# Substitutions in a minibinder against a Paenibacillus GyrI-like protein

The target is a GyrI-like domain-containing protein from an unclassified Paenibacillus.

Target sequence: MMKSIVEQQGTLKLAGFGVRTTNQEEAGPNGRIPALWTQYFQLAGTHSNEAQAQDDFIYGVYTDYETDASGAYTAFIGHAYDLDLPMTTETTGASAAANIQQIVVPSSMYRVFETRRGPMPQVVIEAWQEIWAYYETAAEQRAYTGDFERYDKNDYQDGEAAVRIYIAIKG

Starting binder sequence: SEELEKLLKEVREAAKKQKDKNKKIYYYFFPFGILLDIELAGRPPAPEKVKEYRKGFEKLKKRLQ

All structures and outcomes here are computed predictions, and none has been tested experimentally.

1. Two substitutions are made in the binder's second helix: Tyr28Ile and Phe29Leu. Tyr28 lies against target Tyr156, Asp158 and Gly159 and hydrogen-bonds to the Asp158 backbone, while Phe29 sits among target Trp37, Phe41, Ile58, Tyr151 and Tyr156. The predicted outcome is a decline in binding from the starting design. No reliable pose emerges. Smaller aliphatic side chains may cover this largely aromatic surface poorly, though the two effects cannot be separated.

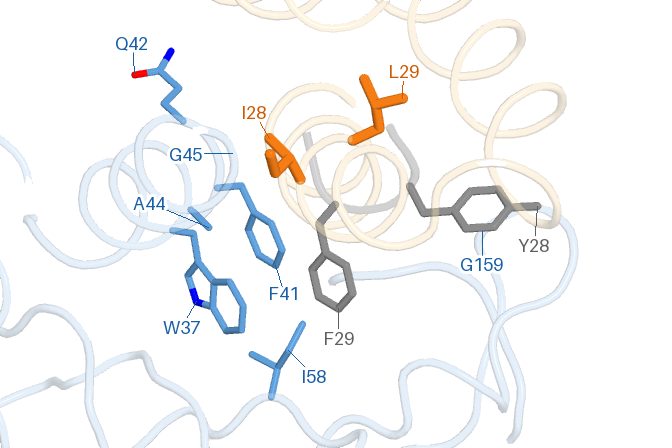
Tyr28Ile and Phe29Leu laid onto the earlier pose near target Trp37, Phe41 and Gly159, with old side chains gray, new ones orange and target residues blue. These views use one predicted model apiece and draw its polar contacts as dashes; the text follows the consensus of the predictions, so the two can differ.

2. The binder's Ile25 touches target Lys153 and Tyr156, its Phe32 meets Trp37, Met120, Pro121 and Tyr151, and its Leu40 rests on Pro34. Under Ile25Met, Phe32Leu and Leu40Phe, predicted binding is far worse. The binder cannot be placed with confidence. Losing the well-surrounded ring at 32 is a plausible cause, but either other substitution could contribute.

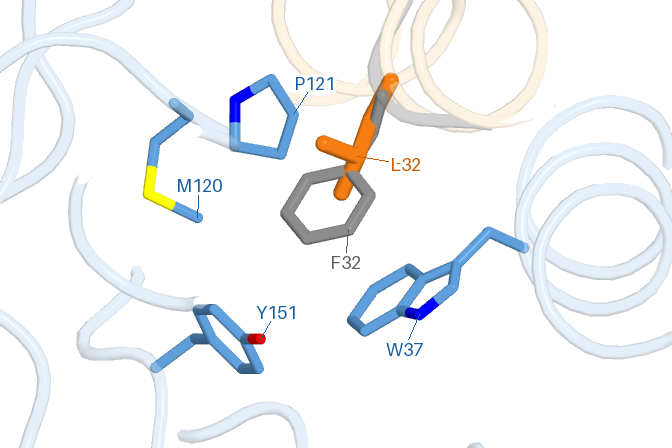
Phe32Leu beside target Trp37, Met120, Pro121 and Tyr151.

3. Ile25Val shortens the binder side chain facing target Lys153 and Tyr156, and Ile34Leu alters one with no lasting target contact. Next to the starting design, this variant is predicted to bind better. Val25 keeps only Lys153, and Leu34 makes no steady contact. Elsewhere, binder Glu39 and Tyr53 gain hydrogen bonds to target Gln122 and Thr38, respectively, suggesting a small shift in how the helices sit. Both substitutions are carried forward.

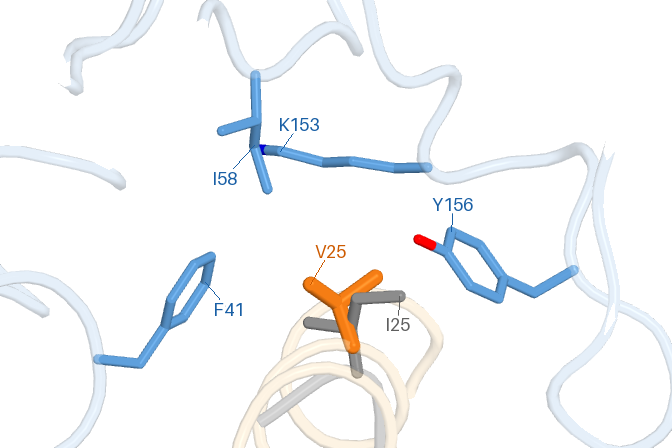
Ile25Val with target Phe41, Ile58, Lys153 and Tyr156.

4. Binder Leu36 nestles among target Ile33, Pro34, Pro121 and Ile125, while binder Glu39 bonds to Gln122 and touches Ile125. If Leu36Val and Glu39Tyr were made, binding would probably be severely compromised relative to the best design so far. Val36 no longer reaches Ile33, Tyr39 lies on Gln122 and Ile125 without the hydrogen bond, and binder Phe30 leaves target Gln42. Shorter hydrophobic reach and the lost bond may both matter.

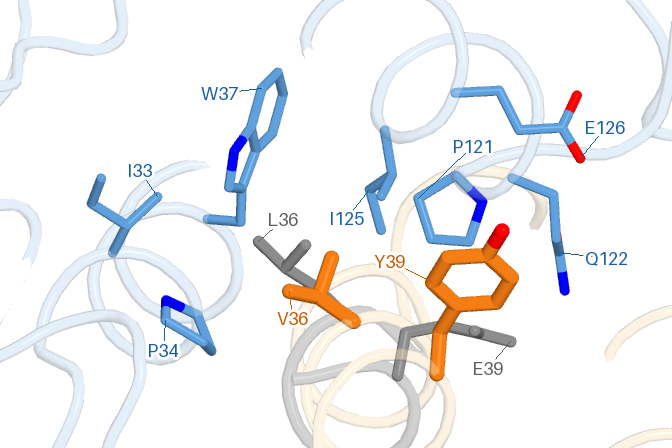
Leu36Val and Glu39Tyr near target Ile33, Pro34, Gln122 and Ile125.

5. The binder receives Lys16His, Lys21Leu and Phe29Ile. Lys16, in the first helix, grazes target Asp158, Lys21 hydrogen-bonds to target Asn154, and Phe29 occupies the aromatic pocket around target Trp37. The computed outcome is a large decline in binding. His16 and Leu21 make no steady contacts, and Ile29 retains Phe41 and Tyr156 but loses Trp37, Ile58 and Tyr151. An underfilled pocket is a likely reason, perhaps compounded by the missing bond to Asn154.

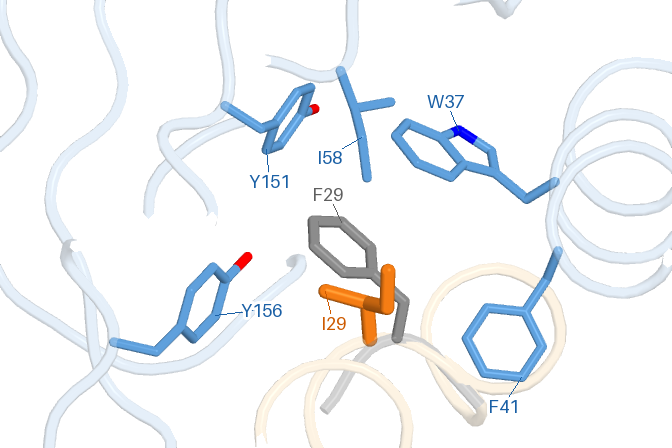
Phe29Ile among target Trp37, Phe41, Ile58, Tyr151 and Tyr156.

6. Phe32Tyr adds a hydroxyl to the binder ring that meets target Trp37, Met120, Pro121 and Tyr151. Under this substitution, predicted binding is essentially unaffected. Tyr32 keeps all those neighbors and hydrogen-bonds to Tyr151, and binder Phe29 picks up target Met120. The new bond may only repay the cost of taking the hydroxyl out of water. Phe32 stays.

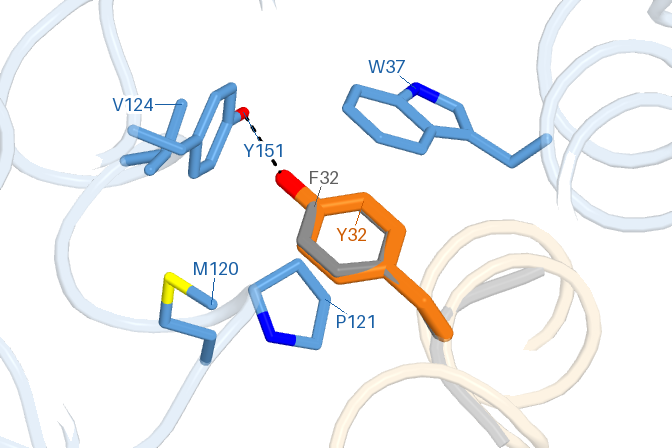
Phe32Tyr with target Trp37, Met120, Pro121 and Tyr151.

7. Tyr53Met, Arg63Asp and Leu64Lys alter the binder's third helix. Tyr53 bonds to target Thr38 and touches Gln42, Arg63 bonds to the Gln42 backbone, and Leu64 has no steady partner. Next to the best design so far, the variant is expected to bind worse. None of the new residues holds a contact, and binder Tyr26 and Phe30 lose packing against target Glu50 and Gln42. The third helix probably provides useful polar support, which neither methionine nor aspartate reproduces here.

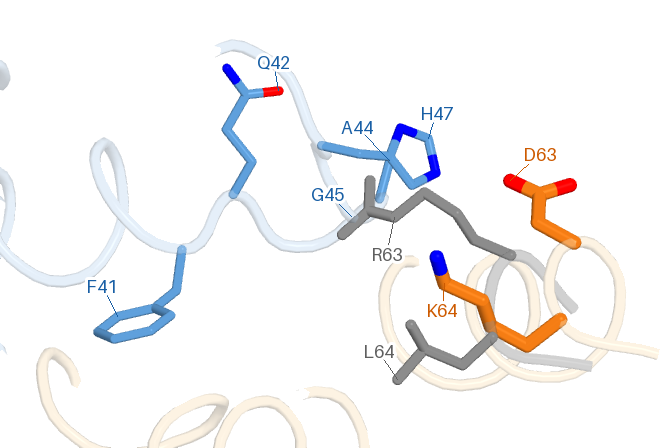
Arg63Asp and Leu64Lys near target Phe41, Gln42 and Gly45.

8. Binder Lys16 brushes target Asp158, and binder Lys21 bonds to target Asn154. With Lys16His and Lys21Arg, binding would probably stay about the same. His16 has no steady contact, while Arg21 preserves the Asn154 bond and forms a salt bridge with target Asp56. Charge pairs at an interface's edge often add little because water competes for them, which may apply here. Neither substitution is kept.

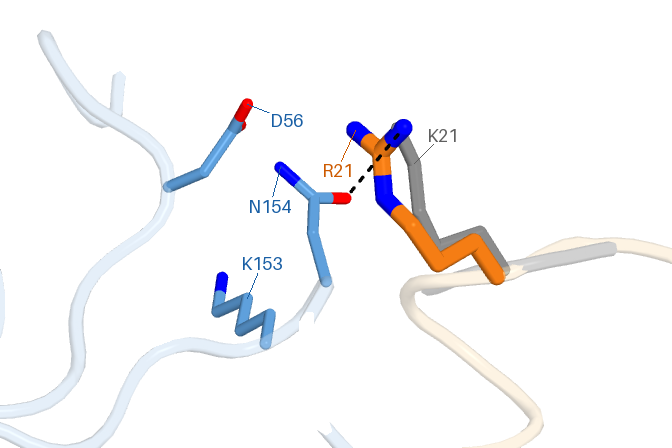
Lys21Arg with target Asp56, Lys153 and Asn154.

9. The binder is changed by Tyr26Asp, Phe29Leu and Leu64Ile. Tyr26 rests on target Phe41 and hydrogen-bonds to Glu50, Phe29 fills its aromatic pocket, and Leu64 makes no lasting contact. The predicted outcome is a steep decline in binding. There is no dependable pose to inspect, but Asp26 could repel Glu50, and this design again lacks the ring at 29.

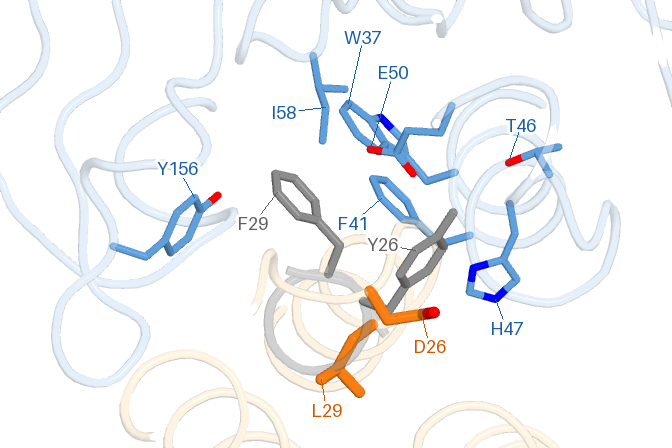
Tyr26Asp and Phe29Leu laid onto the earlier pose near target Trp37, Phe41 and Glu50.

10. Binder Lys16 lies at the fringe by target Asp158, and binder Leu36 sits in the hydrophobic patch of target Ile33, Pro34, Pro121 and Ile125. Under Lys16Asn and Leu36Tyr, modelled binding is worse. Asn16 remains marginal, and Tyr36 loses Ile33, as valine did. Binder Tyr26 gains a backbone hydrogen bond to target Gly45, without rescuing the design. Since position 16 contributes so little contact, a poorer fit at 36 is the likelier explanation.

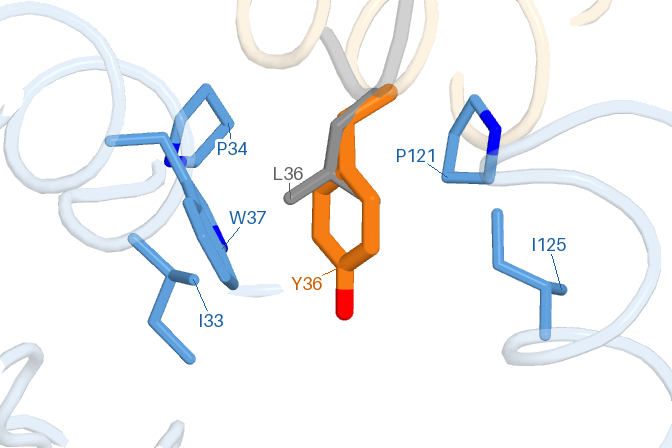
Leu36Tyr beside target Ile33, Pro34, Pro121 and Ile125.

11. Tyr26Asn replaces the binder ring that touches target Phe41 and bonds to Glu50. Compared with the best design so far, this variant is predicted to bind better. Asn26 keeps the Glu50 hydrogen bond without the packing, binder Asn22 gains a bond to target Lys153, and binder Phe30 leaves target Gln42. A small, neutral hydrogen-bond donor appears to suit this position, offering a partner for Glu50 without aspartate's negative charge. Asn26 is carried forward.

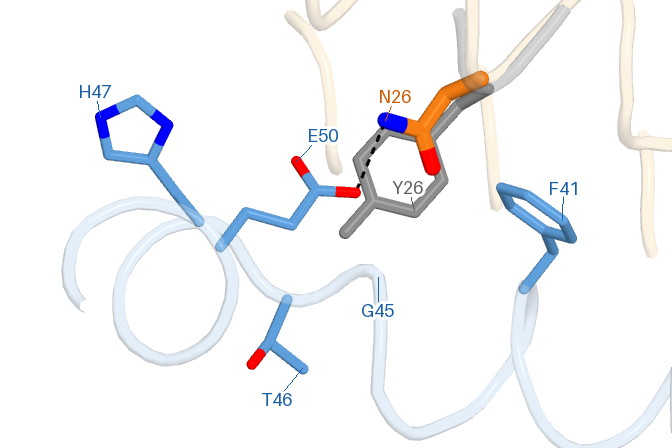
Tyr26Asn near target Phe41, Gly45 and Glu50.

12. Binder Tyr28 covers the target loop at Tyr156, Asp158 and Gly159 and bonds to its backbone. If Tyr28Glu were made alone, binding would probably be badly compromised. The binder adopts a different pose, with Glu28 close to the like-charged target Glu50. In this sequence, the ring seems to help hold the original orientation.

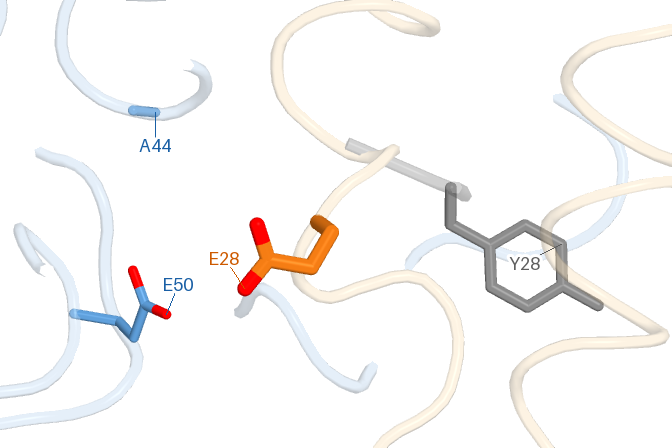
Tyr28Glu near target Ala44 and Glu50, with the old binder laid onto the new pose.

13. The binder takes Lys9Glu together with Tyr28Glu. Lys9, in the first helix, has no steady target contact, while Tyr28 lies on the target's Tyr156–Gly159 loop. The expected outcome is a large decline in binding. No trustworthy pose is found. The substitution at 28 could account for this by itself, and the added acid at 9 offers no rescue.

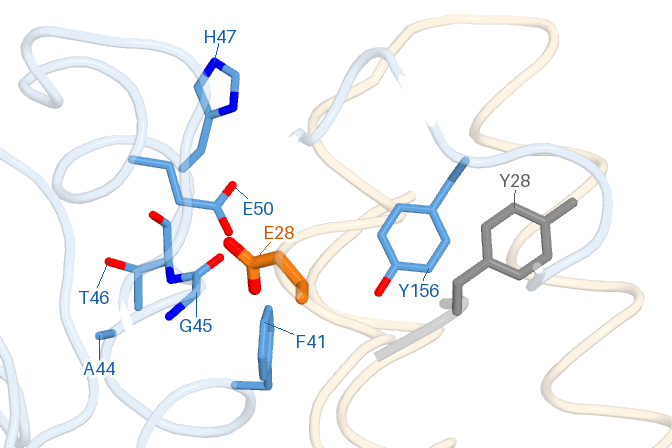
Tyr28Glu laid onto the earlier pose, with target Phe41, Glu50 and Tyr156.

14. Binder Leu34 and the loop residue Arg43 only skim target Thr38 and Pro29, respectively, whereas binder Leu36 fills the patch around target Pro121. Under Leu34Gly, Leu36Tyr and Arg43Asn, predicted binding is far worse. The placement is too uncertain to give contacts. Glycine may loosen the second helix, adding to the suspected misfit of tyrosine at 36.

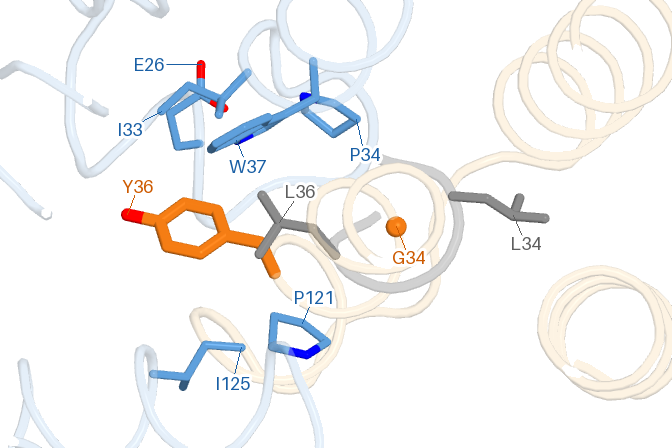
Leu36Tyr and Leu34Gly near target Ile33, Pro34, Pro121 and Ile125.

15. Tyr28Glu is combined with Pro31Tyr and Ala41Gly, all in the binder's second helix. Tyr28 contacts target Tyr156, Asp158 and Gly159, while Pro31 and Ala41 have no steady partners. Next to the best design so far, the variant is predicted to bind better. Glu28 touches Tyr156 and hydrogen-bonds to the backbones of Asp158 and Gly159, despite the nearby charge of Asp158. Tyr31 makes no steady contact, and Gly41 just reaches target Gly28. Binder Asn26, Phe30 and Arg43 gain packing on target Phe41, Thr38 and Pro29, while binder Lys21, Asn22 and Phe29 lose their links to target Asp56, Lys153 and Ile58. Because Glu28 fares poorly alone, one or both companions must matter. Removing a mid-helix proline may reshape the helix so the carboxylate can reach the loop backbone, but no design isolates this. All three are kept.

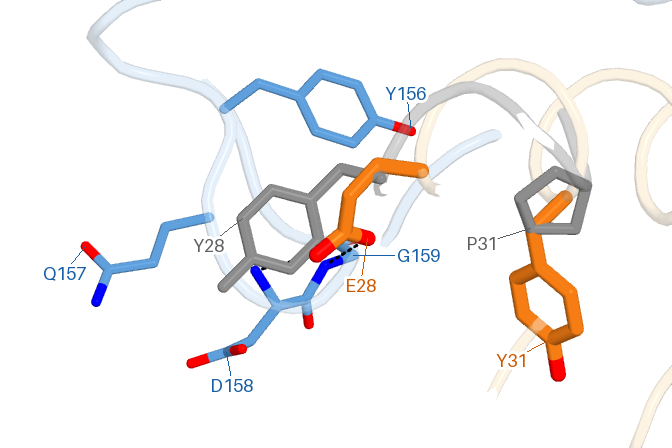
Tyr28Glu and Pro31Tyr with target Tyr156, Gln157, Asp158 and Gly159.

16. Binder Phe32 meets target Trp37, Met120, Pro121 and Tyr151, binder Leu36 meets Pro34, Pro121 and Ile125, and binder Leu40 touches Ile125. With Phe32Glu, Leu36Asn and Leu40Ile, binding would probably be greatly weakened. No credible pose results. Putting a charge and an amide against this nonpolar surface likely sacrifices hydrophobic packing while stripping polar groups of water.

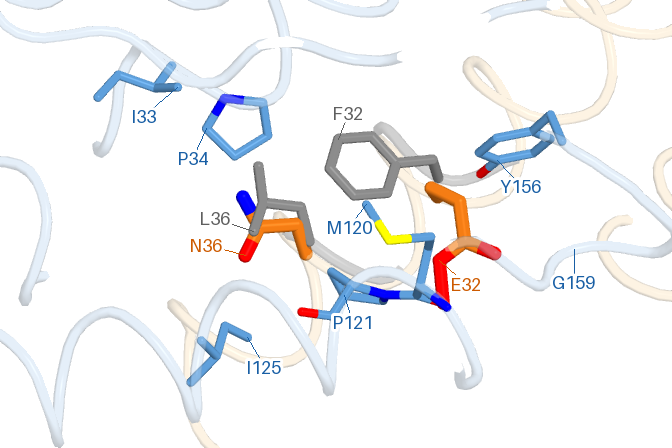
Phe32Glu and Leu36Asn near target Pro34, Met120, Pro121 and Ile125.

The best design overall is design 15, which carries Ile25Val, Tyr26Asn, Tyr28Glu, Pro31Tyr, Ile34Leu and Ala41Gly. It has a confidently modelled interface and is predicted to bind far better than the starting design.

Final binder sequence: SEELEKLLKEVREAAKKQKDKNKKVNYEFFYFGLLLDIELGGRPPAPEKVKEYRKGFEKLKKRLQ

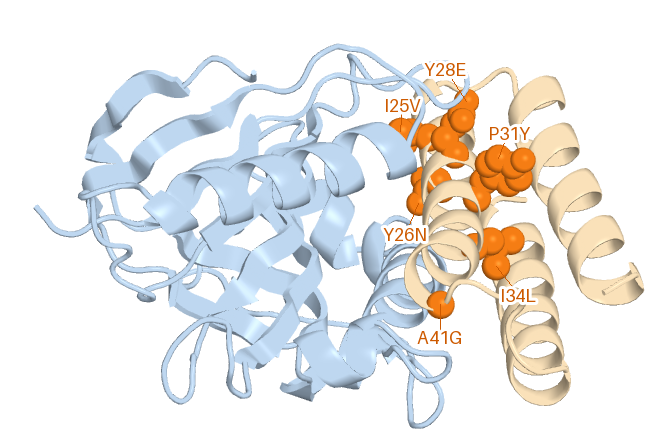
The final complex, with the target pale blue, the binder pale orange and side chains that differ from the start as orange spheres.

The predictions favor a hydrophobic core on the binder's second helix: phenylalanine at 29 against target Trp37, Phe41, Tyr151 and Tyr156, phenylalanine or tyrosine at 32 beside Met120 and Pro121, and leucine at 36 among Pro34, Pro121 and Ile125. Every design that removes either ring or replaces that leucine fares worse, although each also carries other substitutions.

Around this core, they favor valine at binder position 25, a small neutral polar residue at 26, and hydrogen-bonding side chains at 39 and 53, facing target Gln122 and the helix bearing Thr38. Binder position 28 should engage the target's Asp158 loop backbone, through tyrosine or through glutamate accompanied by Tyr31 and Gly41. Extra polar bonds from 21 or 32 bring no clear predicted gain. The models argue against charged or small polar residues in the core, glutamate at 28 on its own, and, less certainly, an acid at 26 or the loss of the third helix's hydrogen bonds.